# A nanobody against an Endozoicomonas cupin

The surface this nanobody covers, on a cupin domain-containing protein from Endozoicomonas, is built from β-strands and neighbouring loops. It mixes aromatic and aliphatic side chains with serines, threonines and charged groups.

Target sequence: MDITLLKESHTNDINQVIEYPQNGSPLVSVFRVELAAGESSGWHMHNVPVIAYIQSGSFELQVQHEMSNHFQSGDSMFEPVGVPINVTNKGNEPGVAIVVKVGSTEQTATVYLS

Starting nanobody: QVQLVESGGGSAQPGGSLRLSCAVSGSIYNLLAMGWFRQAPGKQRELVARILASDGGKNYADSVKGRFTISRDNGWNTVYLQSNSLKPEDSAVYYCNVYSLVRGGFGEEDYWGQGTQVTVSS

Computed backbone of the complex, before any changes:
Amino acid sequence: MDITLLKESHTNDINQVIEYPQNGSPLVSVFRVELAAGESSGWHMHNVPVIAYIQSGSFELQVQHEMSNHFQSGDSMFEPVGVPINVTNKGNEPGVAIVVKVGSTEQTATVYLS
Amino acid sequence: QVQLVESGGGSAQPGGSLRLSCAVSGSIYNLLAMGWFRQAPGKQRELVARILASDGGKNYADSVKGRFTISRDNGWNTVYLQSNSLKPEDSAVYYCNVYSLVRGGFGEEDYWGQGTQVTVSS
Repeated sequence: MDITLLKESHTNDINQVIEYPQNGSPLVSVFRVELAAGESSGWHMHNVPVIAYIQSGSFELQVQHEMSNHFQSGDSMFEPVGVPINVTNKGNEPGVAIVVKVGSTEQTATVYLS
Repeated sequence: QVQLVESGGGSAQPGGSLRLSCAVSGSIYNLLAMGWFRQAPGKQRELVARILASDGGKNYADSVKGRFTISRDNGWNTVYLQSNSLKPEDSAVYYCNVYSLVRGGFGEEDYWGQGTQVTVSS
């Protein structure tokens, strides 16, 4: 058995303090997200903590049209909350992420902006 | 224009049963799940039962497991909650929920019915 700590932080990838939902009952969701080569998620906003593990591909995260961060296979993302983001597969093949949303029954986890 | 209409609520004795139904109409873009939530006075809304569109997987709150059964018709036009062995703690307004993606991008929508009251005498 071989165990590796990949990522640990009290802040997400834009240095916001991670806050677990305090209202409602816990409602955790797991998504498999596939983007074709060059495909973008569109601008959206999370209302809850979101963790992504990049299973395959090369992704660019744009934040508020101002910043970009890059992630590749094996990376973990602690995604921004409460600000517009857009994710693009910058690779030449389909990219896959496993996305965990740490939500509650009182909030929609992700809203589409454009 | 997704519309959800709950029925089958009412009064029951402890140990009794009720069958809740939710008629679902309108166009749903990319259904993720259907389910039932409930809210008692002074409490937050809680998940009761959910059935996933992907594989038909069912999830229940611990407080109803073994007593309540969620089901649906083949077309996802009606979702049911068979509520057996009712307890006074089950008294609440029960809401039908449809959980789907928005068209055009990454985002989710929750659709809610107006609710149906379930009252279990103490």

Numbering runs sequentially along each chain, not by an antibody scheme. Mutations always belong to the binder, and the residues they contact to the target. All structures and outcomes here are computed, with no affinity measurements behind them.

## Step 1: p.Arg103Leu, p.Phe106Tyr, p.Asp110Gln

All three positions lie in CDR3. Phe106 packs against target Val33, Leu35, Ser41 and His44 and shares a backbone hydrogen bond with Ser41, while Arg103 grazes target Tyr112 and Asp110 grazes Thr108. The variant ranks far worse than the start. It has no reliable pose, and no single mutation can be blamed.

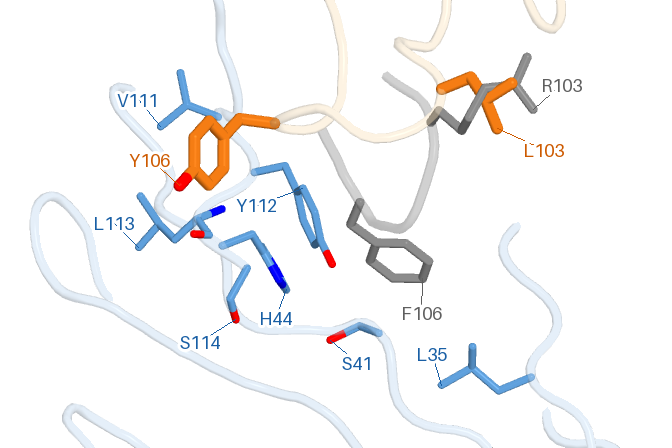
Positions of p.Phe106Tyr and p.Arg103Leu on the earlier pose near target Ser41, His44 and Tyr112, with old side chains gray, new ones orange and target residues blue. Throughout, dashed lines are the polar contacts of just the one model drawn; only those that persist from model to model count as bonds in the text.

## Step 2: p.Arg103Tyr, p.Phe106Met, p.Asp110Ser

The same anchoring ring and two marginal contacts are replaced. Predicted affinity decreases. Met106 keeps only target Val33 and Ser41, the other new residues make no steady contact, and binder Arg45 loses its backbone hydrogen bond to Glu106. A flexible thioether may fill this patch less well than a ring.

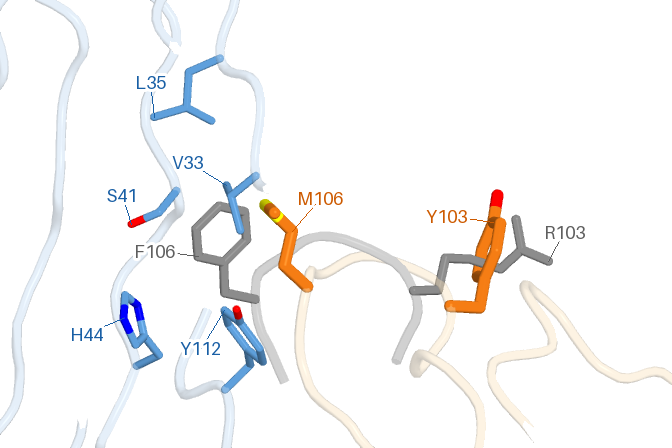
Mutations p.Phe106Met and p.Arg103Tyr with target Val33, Ser41, His44 and Tyr112.

## Step 3: p.Gly105Arg, p.Phe106Ile, p.Gly107Val

Two glycines flank Phe106: Gly105 brushes target Ser41 and Tyr112, and Gly107 brushes Thr110, Val111 and Tyr112. The modelled interface deteriorates sharply, leaving no dependable pose. Losing the ring and stiffening its surroundings could both contribute.

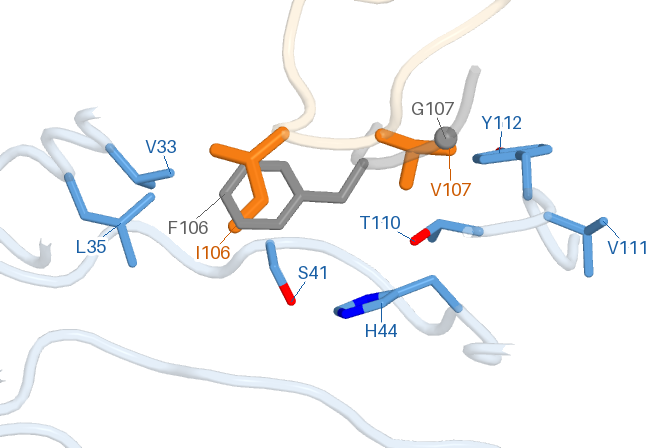
Mutations p.Phe106Ile and p.Gly107Val with target Val33, His44 and Thr110 to Tyr112.

## Step 4: p.Gly104Trp

Gly104, in CDR3, hydrogen-bonds through its backbone to target Tyr112. With tryptophan here, the nanobody is predicted to bind far worse. Its placement becomes uncertain, perhaps because the bulky indole cannot be accommodated.

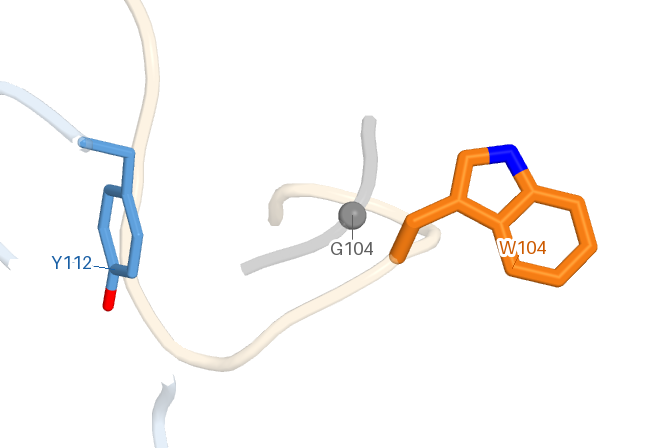
Mutation p.Gly104Trp beside target Tyr112.

## Step 5: p.Arg103Gln, p.Glu108Met, p.Asp110Ser

Between the lightly engaged Arg103 and Asp110, CDR3 residue Glu108 forms a salt bridge with target Lys101 and hydrogen bonds with the Thr110 backbone. This combination scores far below the start and has no convincing pose. The missing salt bridge is a plausible cause, though three charges go at once.

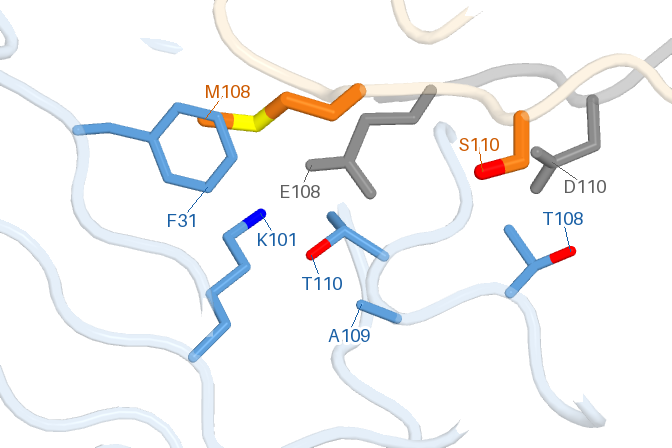
Mutations p.Glu108Met and p.Asp110Ser with target Lys101, Thr108 and Thr110.

## Step 6: p.Asp110Pro

Asp110 only skims target Thr108. The proline variant ranks worse. Its contact is just as faint, so the explanation may lie in proline's constraint on the loop backbone.

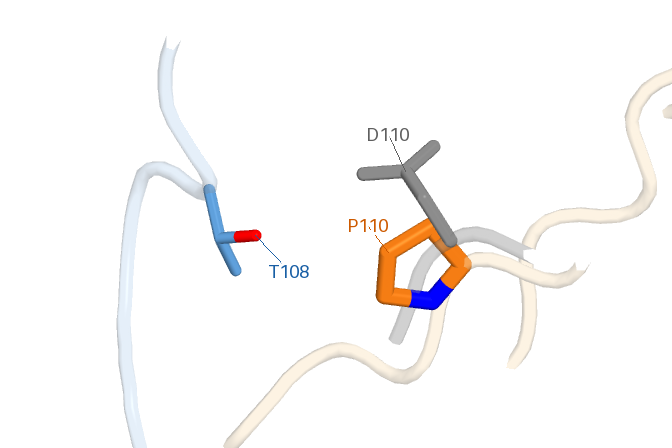
Mutation p.Asp110Pro beside target Thr108.

## Step 7: p.Gly107Leu

Gly107 lies lightly against the target strand from Thr110 to Tyr112. Predicted affinity decreases steeply, and no pose can be trusted. A side chain here probably disturbs the way CDR3 seats against that strand.

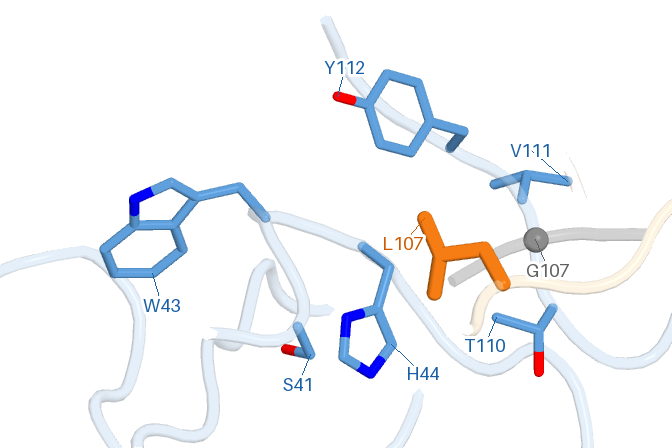
Mutation p.Gly107Leu with target His44, Thr110, Val111 and Tyr112.

## Step 8: p.Gly104Glu, p.Phe106Tyr

Gly104 supplies the backbone bond to target Tyr112, and Phe106 the packing around Val33 and His44. The modelled interface improves, making this the best design so far. Tyr106 packs on target Ser41, His44 and Thr110 and hydrogen-bonds to Lys101, while binder Glu108 gains packing on Phe31. Glu104 merely grazes Tyr112, but shows that glycine is not essential there. The tyrosine hydroxyl plausibly suits this partly polar site, although its effect is not isolated.

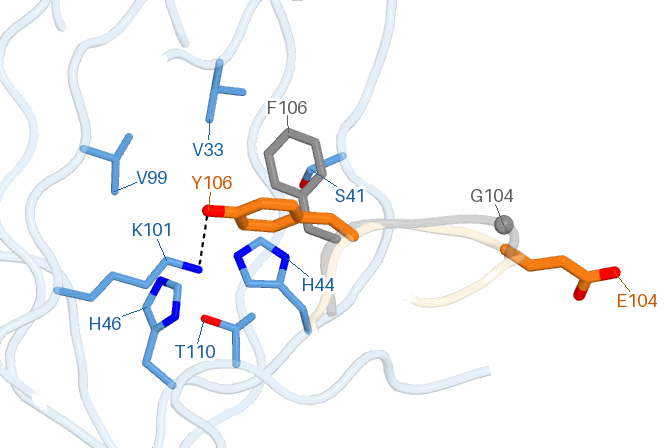
Mutations p.Phe106Tyr and p.Gly104Glu with target Ser41, His44, Lys101 and Thr110.

## Step 9: p.Tyr106Phe, p.Asp110Arg

In the current design, Tyr106 bonds to target Lys101 and Asp110 to Thr108. The variant scores below the best design so far. Phe106 packs on Val33, Ser41, His44 and His46 and regains the Ser41 backbone bond, while Arg110 and Glu104 pack on Leu27 and Tyr112 respectively. However, both starting bonds vanish, as does one from Glu108 to the Thr110 backbone. The added packing apparently does not repay these polar losses.

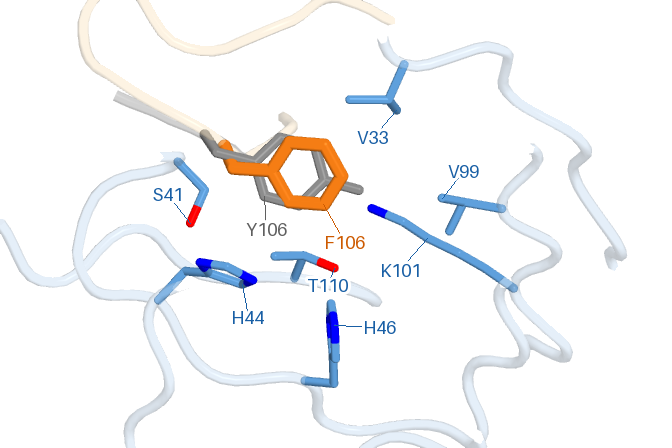
Mutation p.Tyr106Phe with target Val33, His44, His46 and Lys101.

## Step 10: p.Tyr106Gly, p.Glu108Asp

Tyr106 and Glu108 both engage target Lys101 and Thr110. The double mutant is predicted to bind much worse and finds no credible pose. Glycine removes the ring, and aspartate, though still acidic, may be too short to reach the lysine.

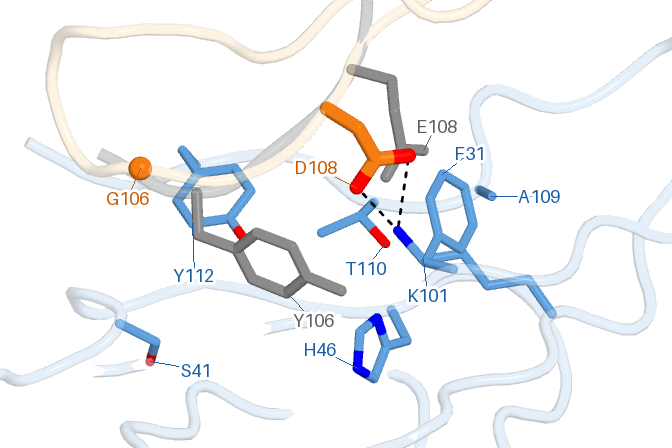
Mutations p.Tyr106Gly and p.Glu108Asp with target Phe31, Lys101 and Thr110.

## Step 11: p.Gly105Ala, p.Tyr106Asn

Gly105 brushes target Ser41 and Tyr112, next to the Tyr106 ring on His44. The result ranks far worse, with the pose unresolved. Asparagine probably lacks tyrosine's reach and flat surface, though the added methyl at 105 may also matter.

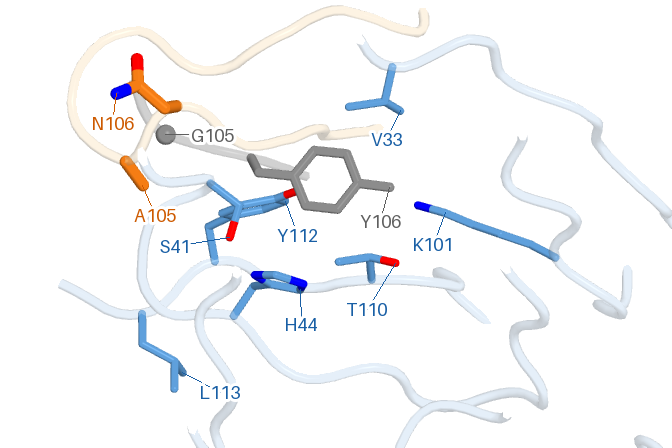
Mutations p.Tyr106Asn and p.Gly105Ala with target Ser41, His44, Lys101 and Tyr112.

## Step 12: p.Ala33Gly, p.Tyr99Arg, p.Asp110Asn

Ala33 in CDR1 has no steady contact; in CDR3, Tyr99 packs on target Phe31 and Asp110 bonds to Thr108. Predicted affinity increases, and all three mutations are carried forward. Arg99 hydrogen-bonds to target Ser29, while Gly33 and Asn110 have no lasting partners. Binder Leu32 gains packing on Phe31, and Tyr106 on His46 and Lys101; Glu108 gives up Phe31 and a bond to the Thr110 backbone. The loops may settle more favorably, but the credit cannot be divided.

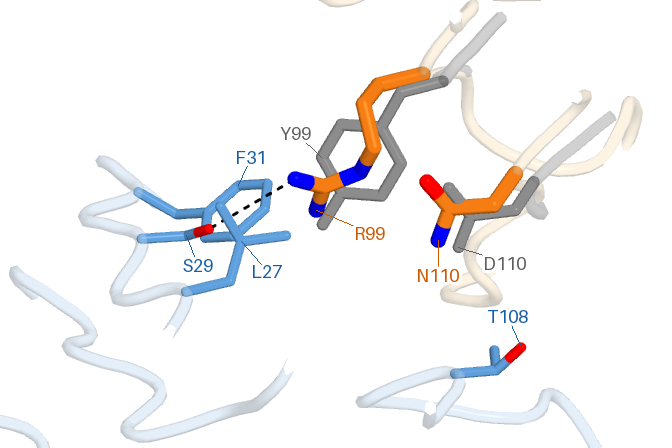
Mutations p.Tyr99Arg and p.Asp110Asn with target Leu27, Ser29, Phe31 and Thr108.

## Step 13: p.Tyr106Phe, p.Gly107Asp

Tyr106 now rests on target His44, His46, Lys101 and Thr110, with Gly107 skimming the adjacent strand. The modelled interface deteriorates greatly. Asp107 packs on Val111 and Tyr112 and bonds to their backbone, but Phe106 shifts toward Val33 and Ser41 and lacks the Lys101 bond. The new contacts may come at the cost of the loop's fit.

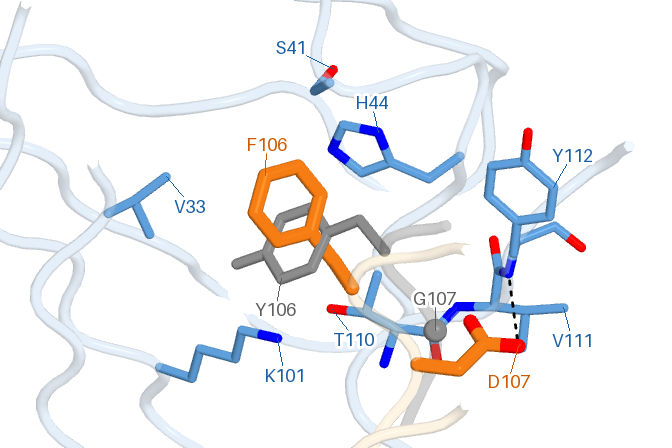
Mutations p.Tyr106Phe and p.Gly107Asp with target Val33, Lys101, Val111 and Tyr112.

## Step 14: p.Tyr106Asn, p.Gly107Phe

These mutations remove the ring bonded to target Lys101 and put one at the lightly touching Gly107. The variant scores far below the best design so far. Phe107 packs on His44, Thr110 and Tyr112, but Asn106 has no steady partner, binder Leu32 leaves Phe31, and Glu108 loses its backbone pairing with Thr110. Moving the ring by one residue seems to unseat the loop.

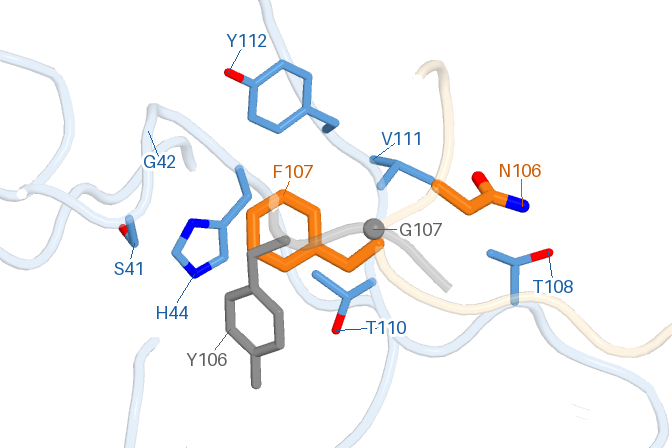
Mutations p.Tyr106Asn and p.Gly107Phe, with the old binder laid onto the new pose, near target His44, Thr110 and Tyr112.

## Step 15: p.Glu108Gln

Glu108 holds the salt bridge to target Lys101 and lies against Thr110. The glutamine variant is predicted to bind far worse, with no reliable pose. Because glutamine is nearly the same size and shape, this lone mutation points to the negative charge as what matters.

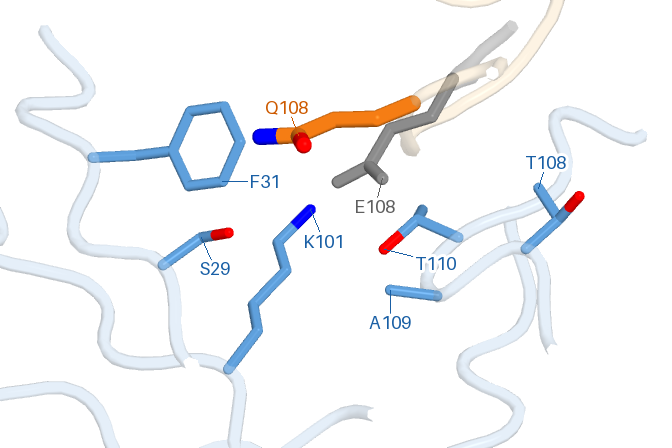
Mutation p.Glu108Gln on the earlier pose, with target Phe31, Lys101 and Thr110.

## Step 16: p.Leu31Pro

Binder Leu31, in CDR1, makes no steady contact. The variant ranks about the same and is not kept. Pro31 likewise stays clear of the target, while Arg99 gains packing on Phe31 and Tyr106 loses its packing on Lys101, changes that may cancel.

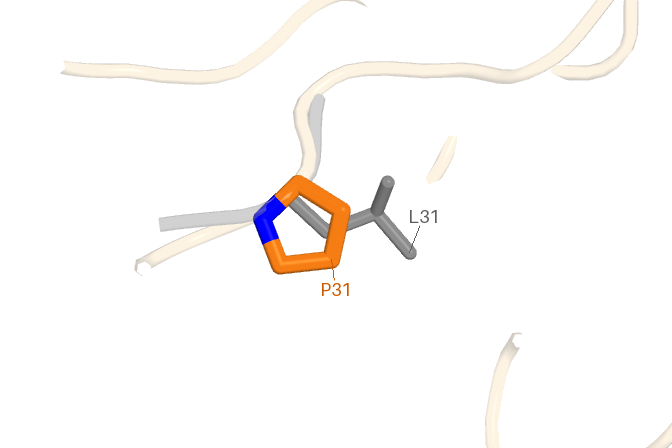
Mutation p.Leu31Pro, with no target residue near enough to draw.

## Step 17: p.Leu52Ala

Leu52, in CDR2, also lacks a steady partner. The alanine variant scores above the best design so far and replaces it. Ala52 makes no steady contact either, but binder Leu47 now packs on target Ser25, and Arg50 and Arg99 on Leu27. Framework contacts from Phe37 to Leu27, Gln44 to Gly24 and Arg45 to Ser25 are lost. The benefit is presumably indirect, with the smaller side chain letting the nanobody resettle.

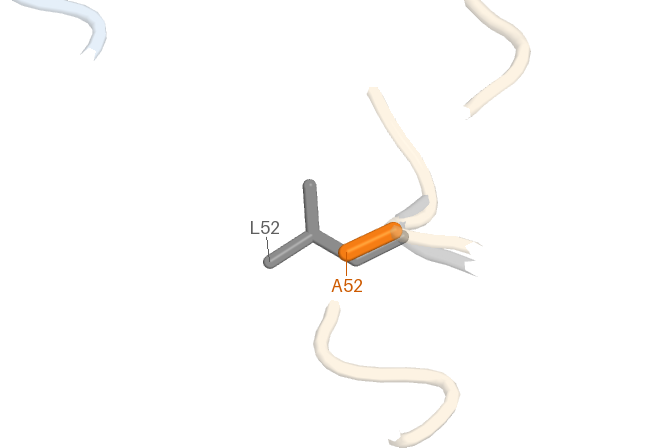
Mutation p.Leu52Ala, with the old binder laid onto the new pose and no target residue near enough to draw.

## The final design

The overall best carries p.Ala33Gly, p.Leu52Ala, p.Tyr99Arg, p.Gly104Glu, p.Phe106Tyr and p.Asp110Asn. It ranks far better than the start, and its interface is predicted with confidence.

Final nanobody: QVQLVESGGGSAQPGGSLRLSCAVSGSIYNLLGMGWFRQAPGKQRELVARIAASDGGKNYADSVKGRFTISRDNGWNTVYLQSNSLKPEDSAVYYCNVRSLVREGYGEENYWGQGTQVTVSS

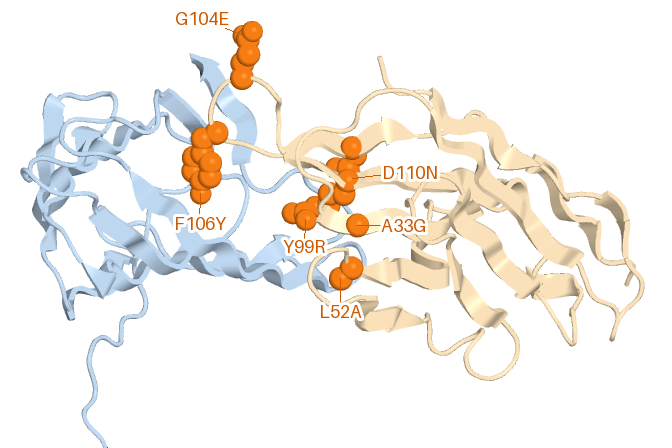
The final complex, with the target pale blue, the binder pale orange and side chains that differ from the start as orange spheres.

## What the target wants

The predictions favor a CDR3 that engages target Lys101 from positions 106 and 108. Glutamate at 108 supplies the salt bridge and hydrogen-bonds to the backbone of Ala109 and Thr110. Position 106 favors an aromatic ring, with tyrosine in the highest-ranked designs packing on His44 and Thr110 and bonding to the lysine.

Around this core, binder Leu32 covers target Phe31, Arg50 and Arg99 lie on Leu27, and framework Phe37 and Leu47 meet Thr105 and Ser25. A small residue at 52 is favored, apparently indirectly.

The predictions argue against neutralizing Glu108, removing the ring at 106, adding a side chain at 107, or placing tryptophan at 104 or proline at 110. Gly105 is prudently kept, although it is never changed alone. Extra contacts seem to count for little when they displace the residues that hold Lys101.